# Tuning a minibinder against a Chlorobiaceae protein tyrosine phosphatase

The target is a protein tyrosine phosphatase from Chlorobiaceae.

Target sequence: MKHALLFVCYENICRSPMAEGIFSRLVAEGMSHDLFTVASAGTVCSQKGEPPDSRAVSTALAHGIDISAQRARCIHDMEIDRFTKIFVMDVDNYHDVIRYGNSMSESLPVTMVADYLADSAVDTIEDPYYGTTDDFMSVYYLLSEALGNIYKELSP

Starting binder: MDEMFETLREVFEELAEEVRDSPDEKIRADVQRMYYHLSRALRRGDSPASQVRRRILRRYLFTEEGRRRFLQYLDEARRERAERALAQ

Predicted structure:
Amino acid sequence: MKHALLFVCYENICRSPMAEGIFSRLVAEGMSHDLFTVASAGTVCSQKGEPPDSRAVSTALAHGIDISAQRARCIHDMEIDRFTKIFVMDVDNYHDVIRYGNSMSESLPVTMVADYLADSAVDTIEDPYYGTTDDFMSVYYLLSEALGNIYKELSP
Amino acid sequence: MDEMFETLREVFEELAEEVRDSPDEKIRADVQRMYYHLSRALRRGDSPASQVRRRILRRYLFTEEGRRRFLQYLDEARRERAERALAQ
Repeated sequence: MKHALLFVCYENICRSPMAEGIFSRLVAEGMSHDLFTVASAGTVCSQKGEPPDSRAVSTALAHGIDISAQRARCIHDMEIDRFTKIFVMDVDNYHDVIRYGNSMSESLPVTMVADYLADSAVDTIEDPYYGTTDDFMSVYYLLSEALGNIYKELSP
Repeated sequence: MDEMFETLREVFEELAEEVRDSPDEKIRADVQRMYYHLSRALRRGDSPASQVRRRILRRYLFTEEGRRRFLQYLDEARRERAERALAQ
């Protein structure tokens, strides 16, 4: 059985590019390319074709993950119903993806990334766009924890 | 503090309308992003997510970068209105 995973945030330049990079590394380290395909997208198309935010690139690279070749995509330009799991970063992303699925008469398999964090008081992976370098680092660590748990759950 | 965000949201709502048809994709994206974040910061609820978003936006708006961008957007809105008025 193969999992097709989509990580979704607002513009696909900060959170979801790091998530795609982190999960792709988990797949490579686990030698599990036969089990997973991984992609990311935004709920809006405003940055379509652009590289990730340079702060996201720097943050991921500091942990050995090169996301600089990624280019932003949006959910409206892809066959979103082919994904077996859609992971969203915040409640606004959740509602936007659900609304998009409803407009297509599709029940999309949407889950919050934060549901995979040990600390249940943390219920969101907040958008760091207007934040500092520390906010990008915090996002990276939250994603690293949650995605490690997603990987464990979906691996045999 | 919510009153400040509501005032800014209203300003950026107007800015979003003013620049909607601008050929400058960058200014359209920047205005829409700020409007989106301001709108979401005002959503009812005391969840940790809402508190974090308000804190980040508040800090950003107190920086020189945030203030400069805000003034730039106001300036663009004034120019767009003046141009529209002259075309009528």

All structures and outcomes here are computed predictions of the binding interface, not measurements.

## 1. Positions 13 and 32

The first variant changes the binder's E to A at position 13 and Q to N at position 32, and it is predicted to bind much more tightly. Position 13, in helix 1, makes no lasting target contact either way, and position 32, in helix 2, only grazes the target's Y10 before and after. The contacts don't explain the gain, and neither mutation can claim it alone. This variant becomes the template, the design that new mutations are added to and compared with.

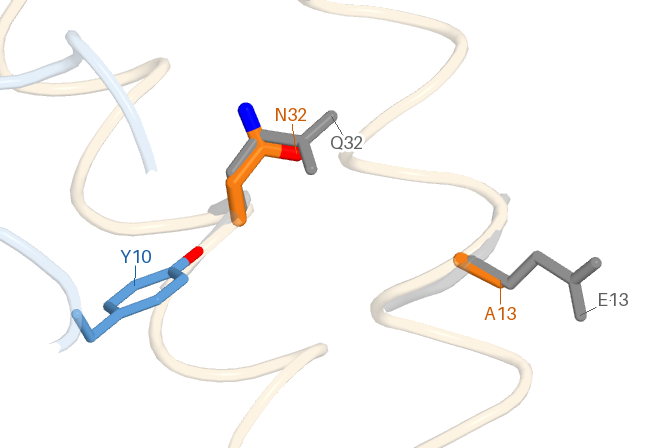
Q to N at 32 and E to A at 13, with the target's Y10; old side chains are gray, new ones orange and target residues blue. Here and below, any dashes link polar atoms that lie close in one sampled model; the text follows the consensus of the predictions, so the two can differ.

## 2. Positions 33 and 44

Swapping R to K at both positions 33 and 44 is strongly disfavored by the calculation. In the template, R33 on helix 2 lies against the target's Y10, Y129 and Y130, forms a salt bridge with E11 and hydrogen-bonds to Y129. The loop residue R44 pairs with the target's D92. The variant has no reliable docked position. Lysine keeps the charge but lacks arginine's flat, hydrogen-bonding tip, which may matter at either site.

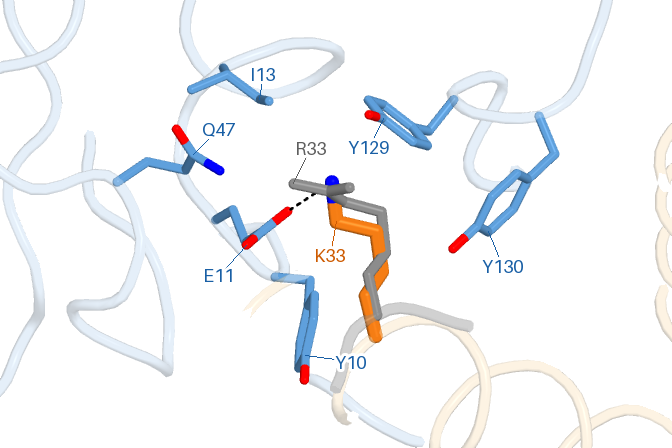
R to K at 33, with target residues including Y10, E11, Y129 and Y130.

## 3. Position 40

With R to Q at position 40, the design is expected to be a stronger binder. The arginine, on helix 2, forms salt bridges with the target's D90 and D92 but also sits near its positively charged R15. Glutamine still rests against D92 and hydrogen-bonds to it, so it plausibly keeps a useful contact while removing the repulsion. Q40 joins the template.

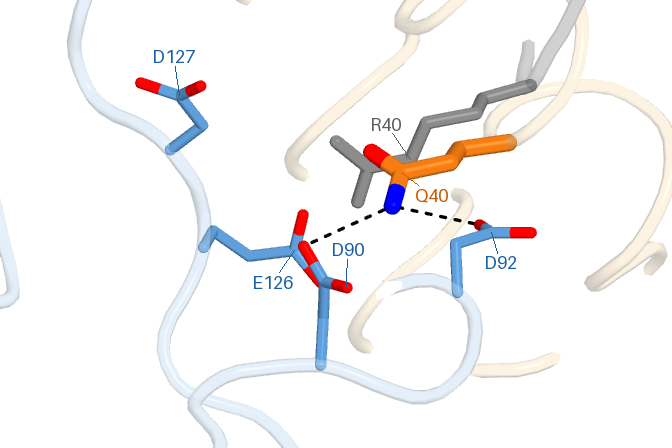
R to Q at 40, with the target's D90, D92, E126 and D127.

## 4. Positions 34 and 49

M to Q at position 34 plus A to S at position 49 underperforms badly in silico. The template's M34, on helix 2, leans on the target's Y130 and hydrogen-bonds to it through the backbone, while A49, on helix 3, brushes D123, T124 and E126. Both mutations add polarity, but the variant cannot be placed with confidence, and the blame cannot be divided.

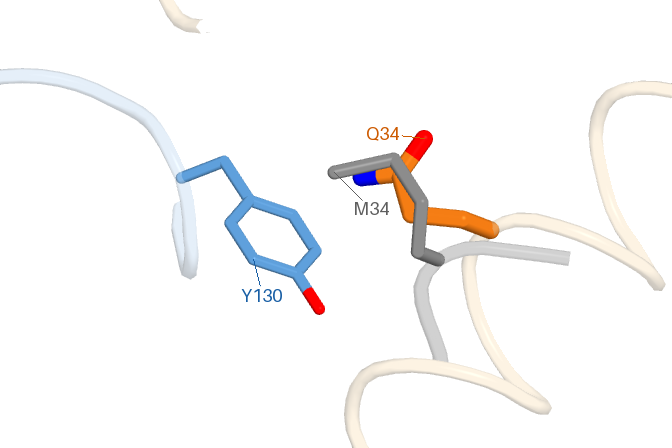
M to Q at 34, with the target's Y130.

## 5. Positions 30 and 53

Changing D to V at position 30 and R to L at position 53 is predicted to be very harmful, leaving no trustworthy binding arrangement. D30, on helix 2, only skims the target's Y129 and Y130. R53, on helix 3, lies near the target's R15 but forms a salt bridge with E126. Leucine cannot pair with that acid, a possible cause, though the valine may contribute too.

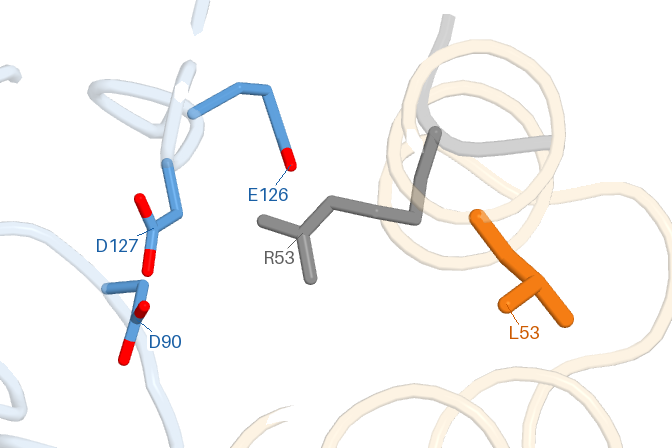
R to L at 53, laid onto the earlier design's pose, with the target's D90, E126 and D127.

## 6. Position 49

On its own, A to S at position 49 is predicted to bind far more weakly. Alanine lightly touches the target's D123, T124 and E126, whereas serine grazes only E126 and makes no hydrogen bond. An unpartnered hydroxyl could be costly here, though such faint contacts say little about so large a drop.

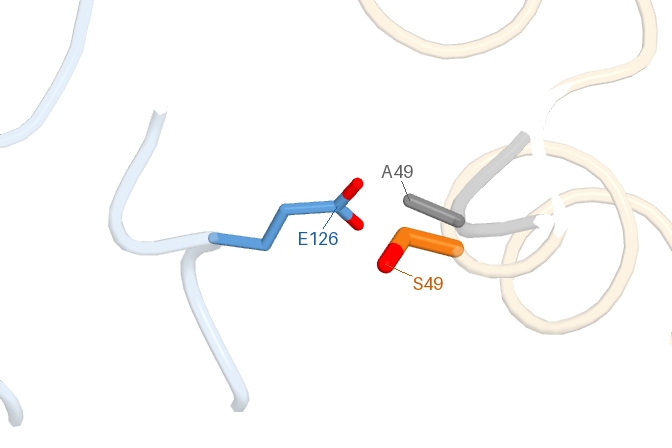
A to S at 49, with the old binder laid onto the new pose and the target's E126.

## 7. Positions 49 and 76

A to S at position 49, now with E to P at position 76, outperforms the template in silico. This time S49 hydrogen-bonds to the target's D123 side chain and the backbone of D123 and T124, and it settles against E126. Position 76, in helix 5, has no lasting target contact as either residue.

Since the proline is the only difference from variant 6, it may act indirectly, shifting the binder so that the serine finds partners. Both mutations are carried forward.

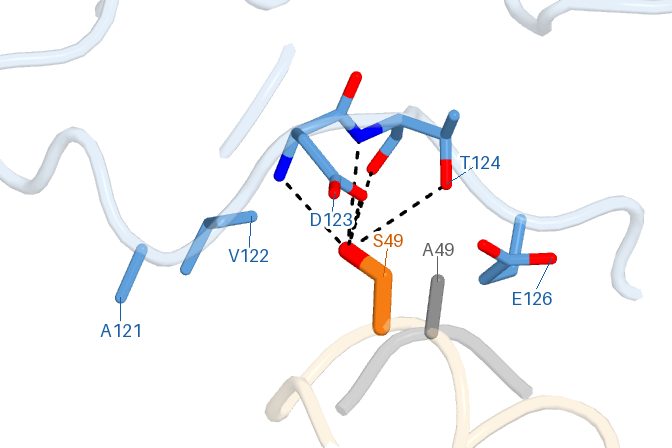
A to S at 49, with the target's A121 through T124 and E126.

## 8. Position 22

S to D at position 22 is predicted to be harmless, with no clear gain either. Neither side chain at this loop position engages the target. Elsewhere, the binder's F70 gains contact with the target's Y130 while M34 loses its packing there. The template keeps its serine.

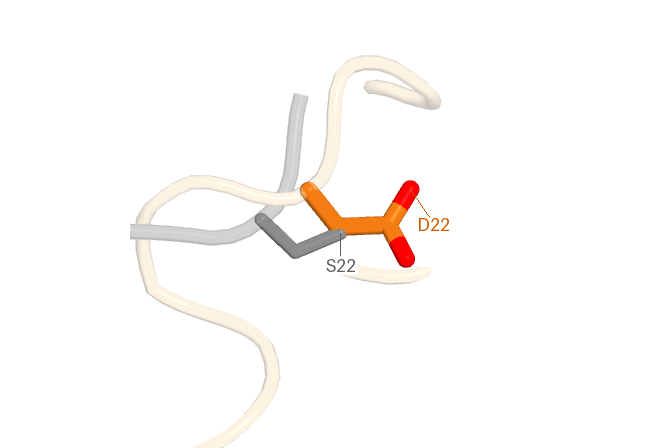
S to D at 22, with no target residue close enough to draw.

## 9. Position 37

Replacing H with Q at position 37 makes for a much weaker expected binder. The histidine, on helix 2, hydrogen-bonds to the target's D127 and fits against both D127 and Y130. Glutamine keeps the bond and the Y130 contact but no longer packs against D127. The binder's R53 gains a hydrogen bond to the D127 backbone, while its Y36 loses one to the target's D90. Histidine's compact polar ring may suit both this site and its neighbor.

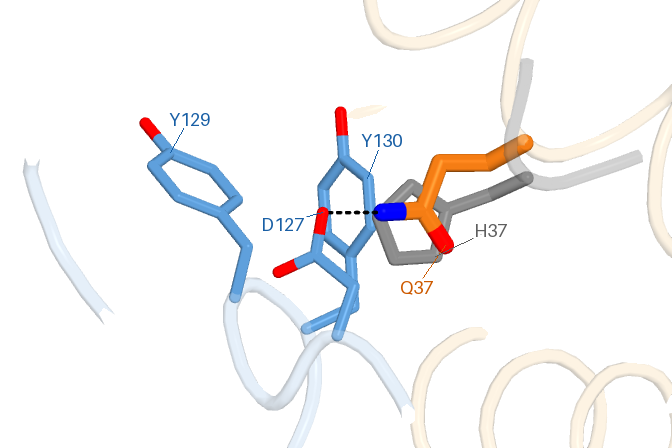
H to Q at 37, with the target's D127, Y129 and Y130.

## 10. Positions 33 and 56

The calculation heavily disfavors R to V at position 33 combined with I to H at position 56, and finds no dependable placement. Valine is too short and nonpolar to reproduce R33's bonds to the target's E11 and Y129. On helix 3, histidine replaces a hydrophobic side chain nestled against the target's Y130 and D135. Either could be responsible.

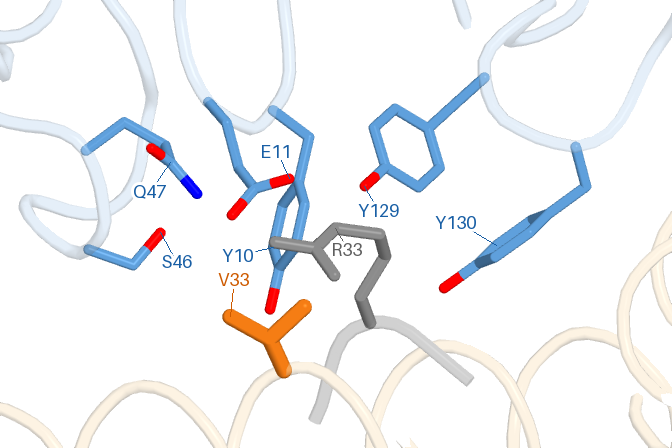
R to V at 33, with target residues including Y10, E11, Y129 and Y130.

## 11. Positions 49 and 60

A variant with S to N at position 49 and Y to K at position 60 is predicted to bind much more weakly, and its docking is uncertain. Asparagine may be too bulky for serine's close bonds to the target's D123 and T124. Further along helix 3, lysine removes the aromatic ring that rests on the target's Y130. The two effects cannot be separated.

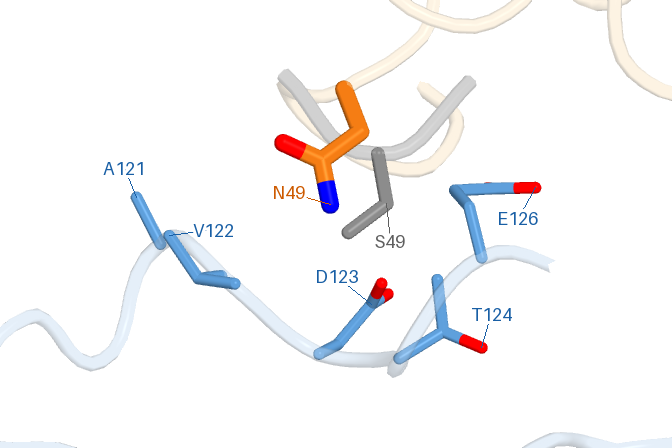
S to N at 49, with the target's A121 through T124 and E126.

## 12. Position 36

Y to F at position 36 is predicted to be highly harmful. The tyrosine, on helix 2, contacts the target's Y10, D92 and D127 and hydrogen-bonds to R15 and D90. Phenylalanine still meets Y10 and D92 but loses the rest, and the binder's Q40 also loses a hydrogen bond to D90. Only a hydroxyl has been removed, which suggests that it anchors this polar network.

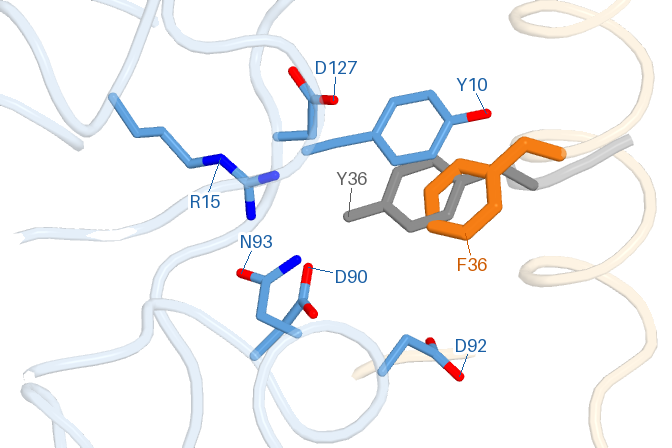
Y to F at 36, with target residues including Y10, R15, D90 and D92.

## 13. Positions 43 and 60

Together, R to A at position 43 and Y to L at position 60 underperform by a wide margin in silico. Alanine removes the binder loop's salt bridge from R43 to the target's D92, while leucine still touches the target's Y130.

Helix 2 also seems to shift. Its R33 loses the hydrogen bond to the target's Y129, and its Y36 and Q40 lose theirs to D90. The binder's A29 gains contact with the target's Y10, but D30 comes near the like-charged E11. Either mutation could drive these changes.

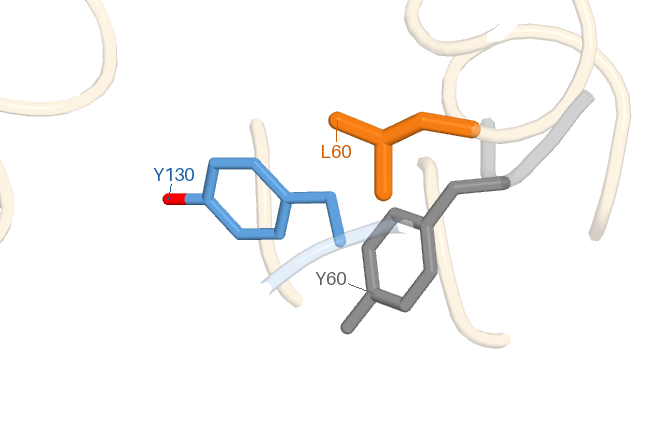
Y to L at 60, with the target's Y130.

## 14. Positions 59 and 60

R to H at position 59 with Y to Q at position 60 is expected to give a far weaker binder. On helix 3, R59 grazes the target's T132 and D135, and histidine grazes only T132. Q60 keeps contact with the target's Y130 and adds a hydrogen bond to its backbone. That bond may be poor compensation for an aromatic ring, although neither mutation is tested alone.

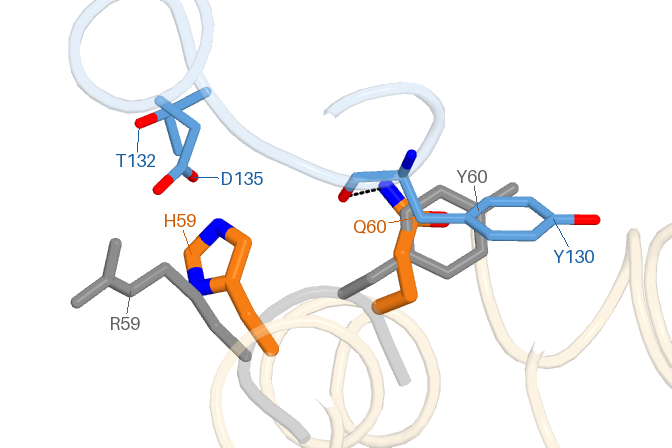
Y to Q at 60 and R to H at 59, with the target's Y130, T132 and D135.

## 15. Position 59

The calculation favors R to E at position 59. Arginine's faint contacts with the target's T132 and D135 disappear, and glutamate makes no lasting ones, so the contacts don't account for the gain. E59 enters the template.

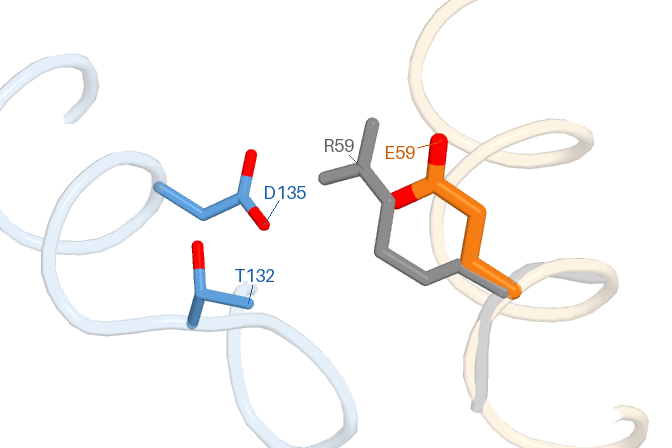
R to E at 59, with the target's T132 and D135.

## 16. Positions 29 and 37

With A to F at position 29 and H to Y at position 37, the design is predicted to bind much more weakly. Alanine, on helix 2, just brushes the target's E11 and S46, while phenylalanine presses against S46. Y37 still packs against the target's D127 and Y130, but its hydrogen bond goes to the D127 backbone. The binder's Y36 loses its bonds to the target's R15 and D90, so one or both larger rings may displace the helix. The template stays unchanged.

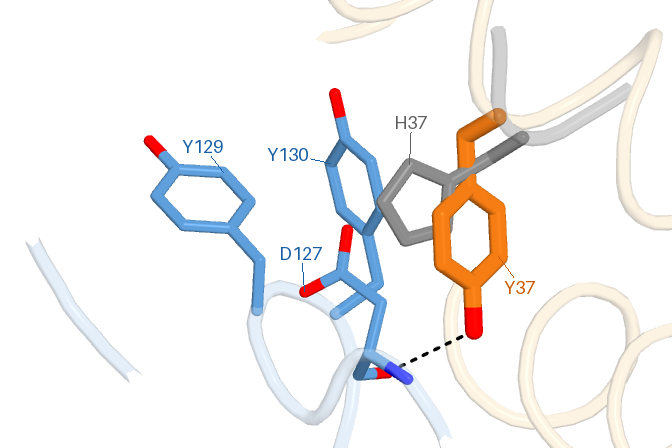
H to Y at 37, with the target's D127, Y129 and Y130.

## The resulting design

Variant 15 is the best overall, with a confidently modelled interface, and is predicted to bind much more tightly than the starting design. It carries A13, N32, Q40, S49, E59 and P76.

Final binder: MDEMFETLREVFAELAEEVRDSPDEKIRADVNRMYYHLSQALRRGDSPSSQVRRRILREYLFTEEGRRRFLQYLDPARRERAERALAQ

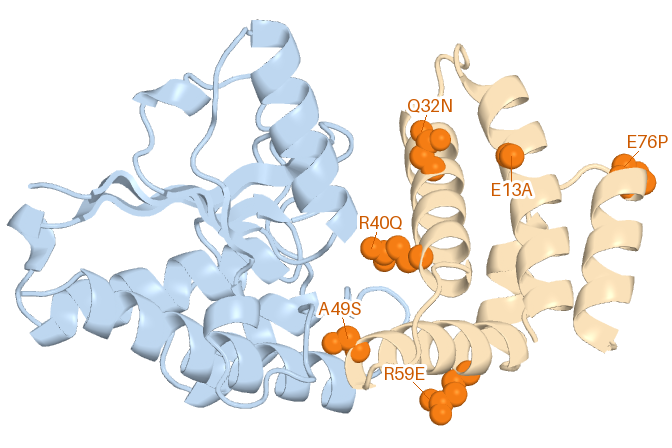
The final complex, with the target pale blue, the binder pale orange and side chains that differ from the start as orange spheres.

## What this target wants

The predictions favor a binder whose helices 2 and 3 combine well-placed polar groups with packing around the target's Y130.

On helix 2, the clearest preferences are tyrosine at 36, bonding to the target's R15 and D90, and histidine at 37, fitting against D127 and Y130. At 40, neutral glutamine is favored over arginine, bonding to D90 and D92 without placing a positive charge near R15.

Support for other positions comes from paired mutations and is less certain. The calculation favors keeping the binder's arginines at 33, 43 and 53, opposite the target's E11, D92 and E126, and its hydrophobic or aromatic M34, I56 and Y60 around Y130. Serine at 49 bonds to the target's D123 and T124, but is favored only alongside P76. Glutamate is preferred to arginine at 59, for reasons the contacts leave open.

The predictions argue against removing Y36's hydroxyl, replacing H37, stripping the arginines that face acids, or making the packing around the target's Y130 more polar.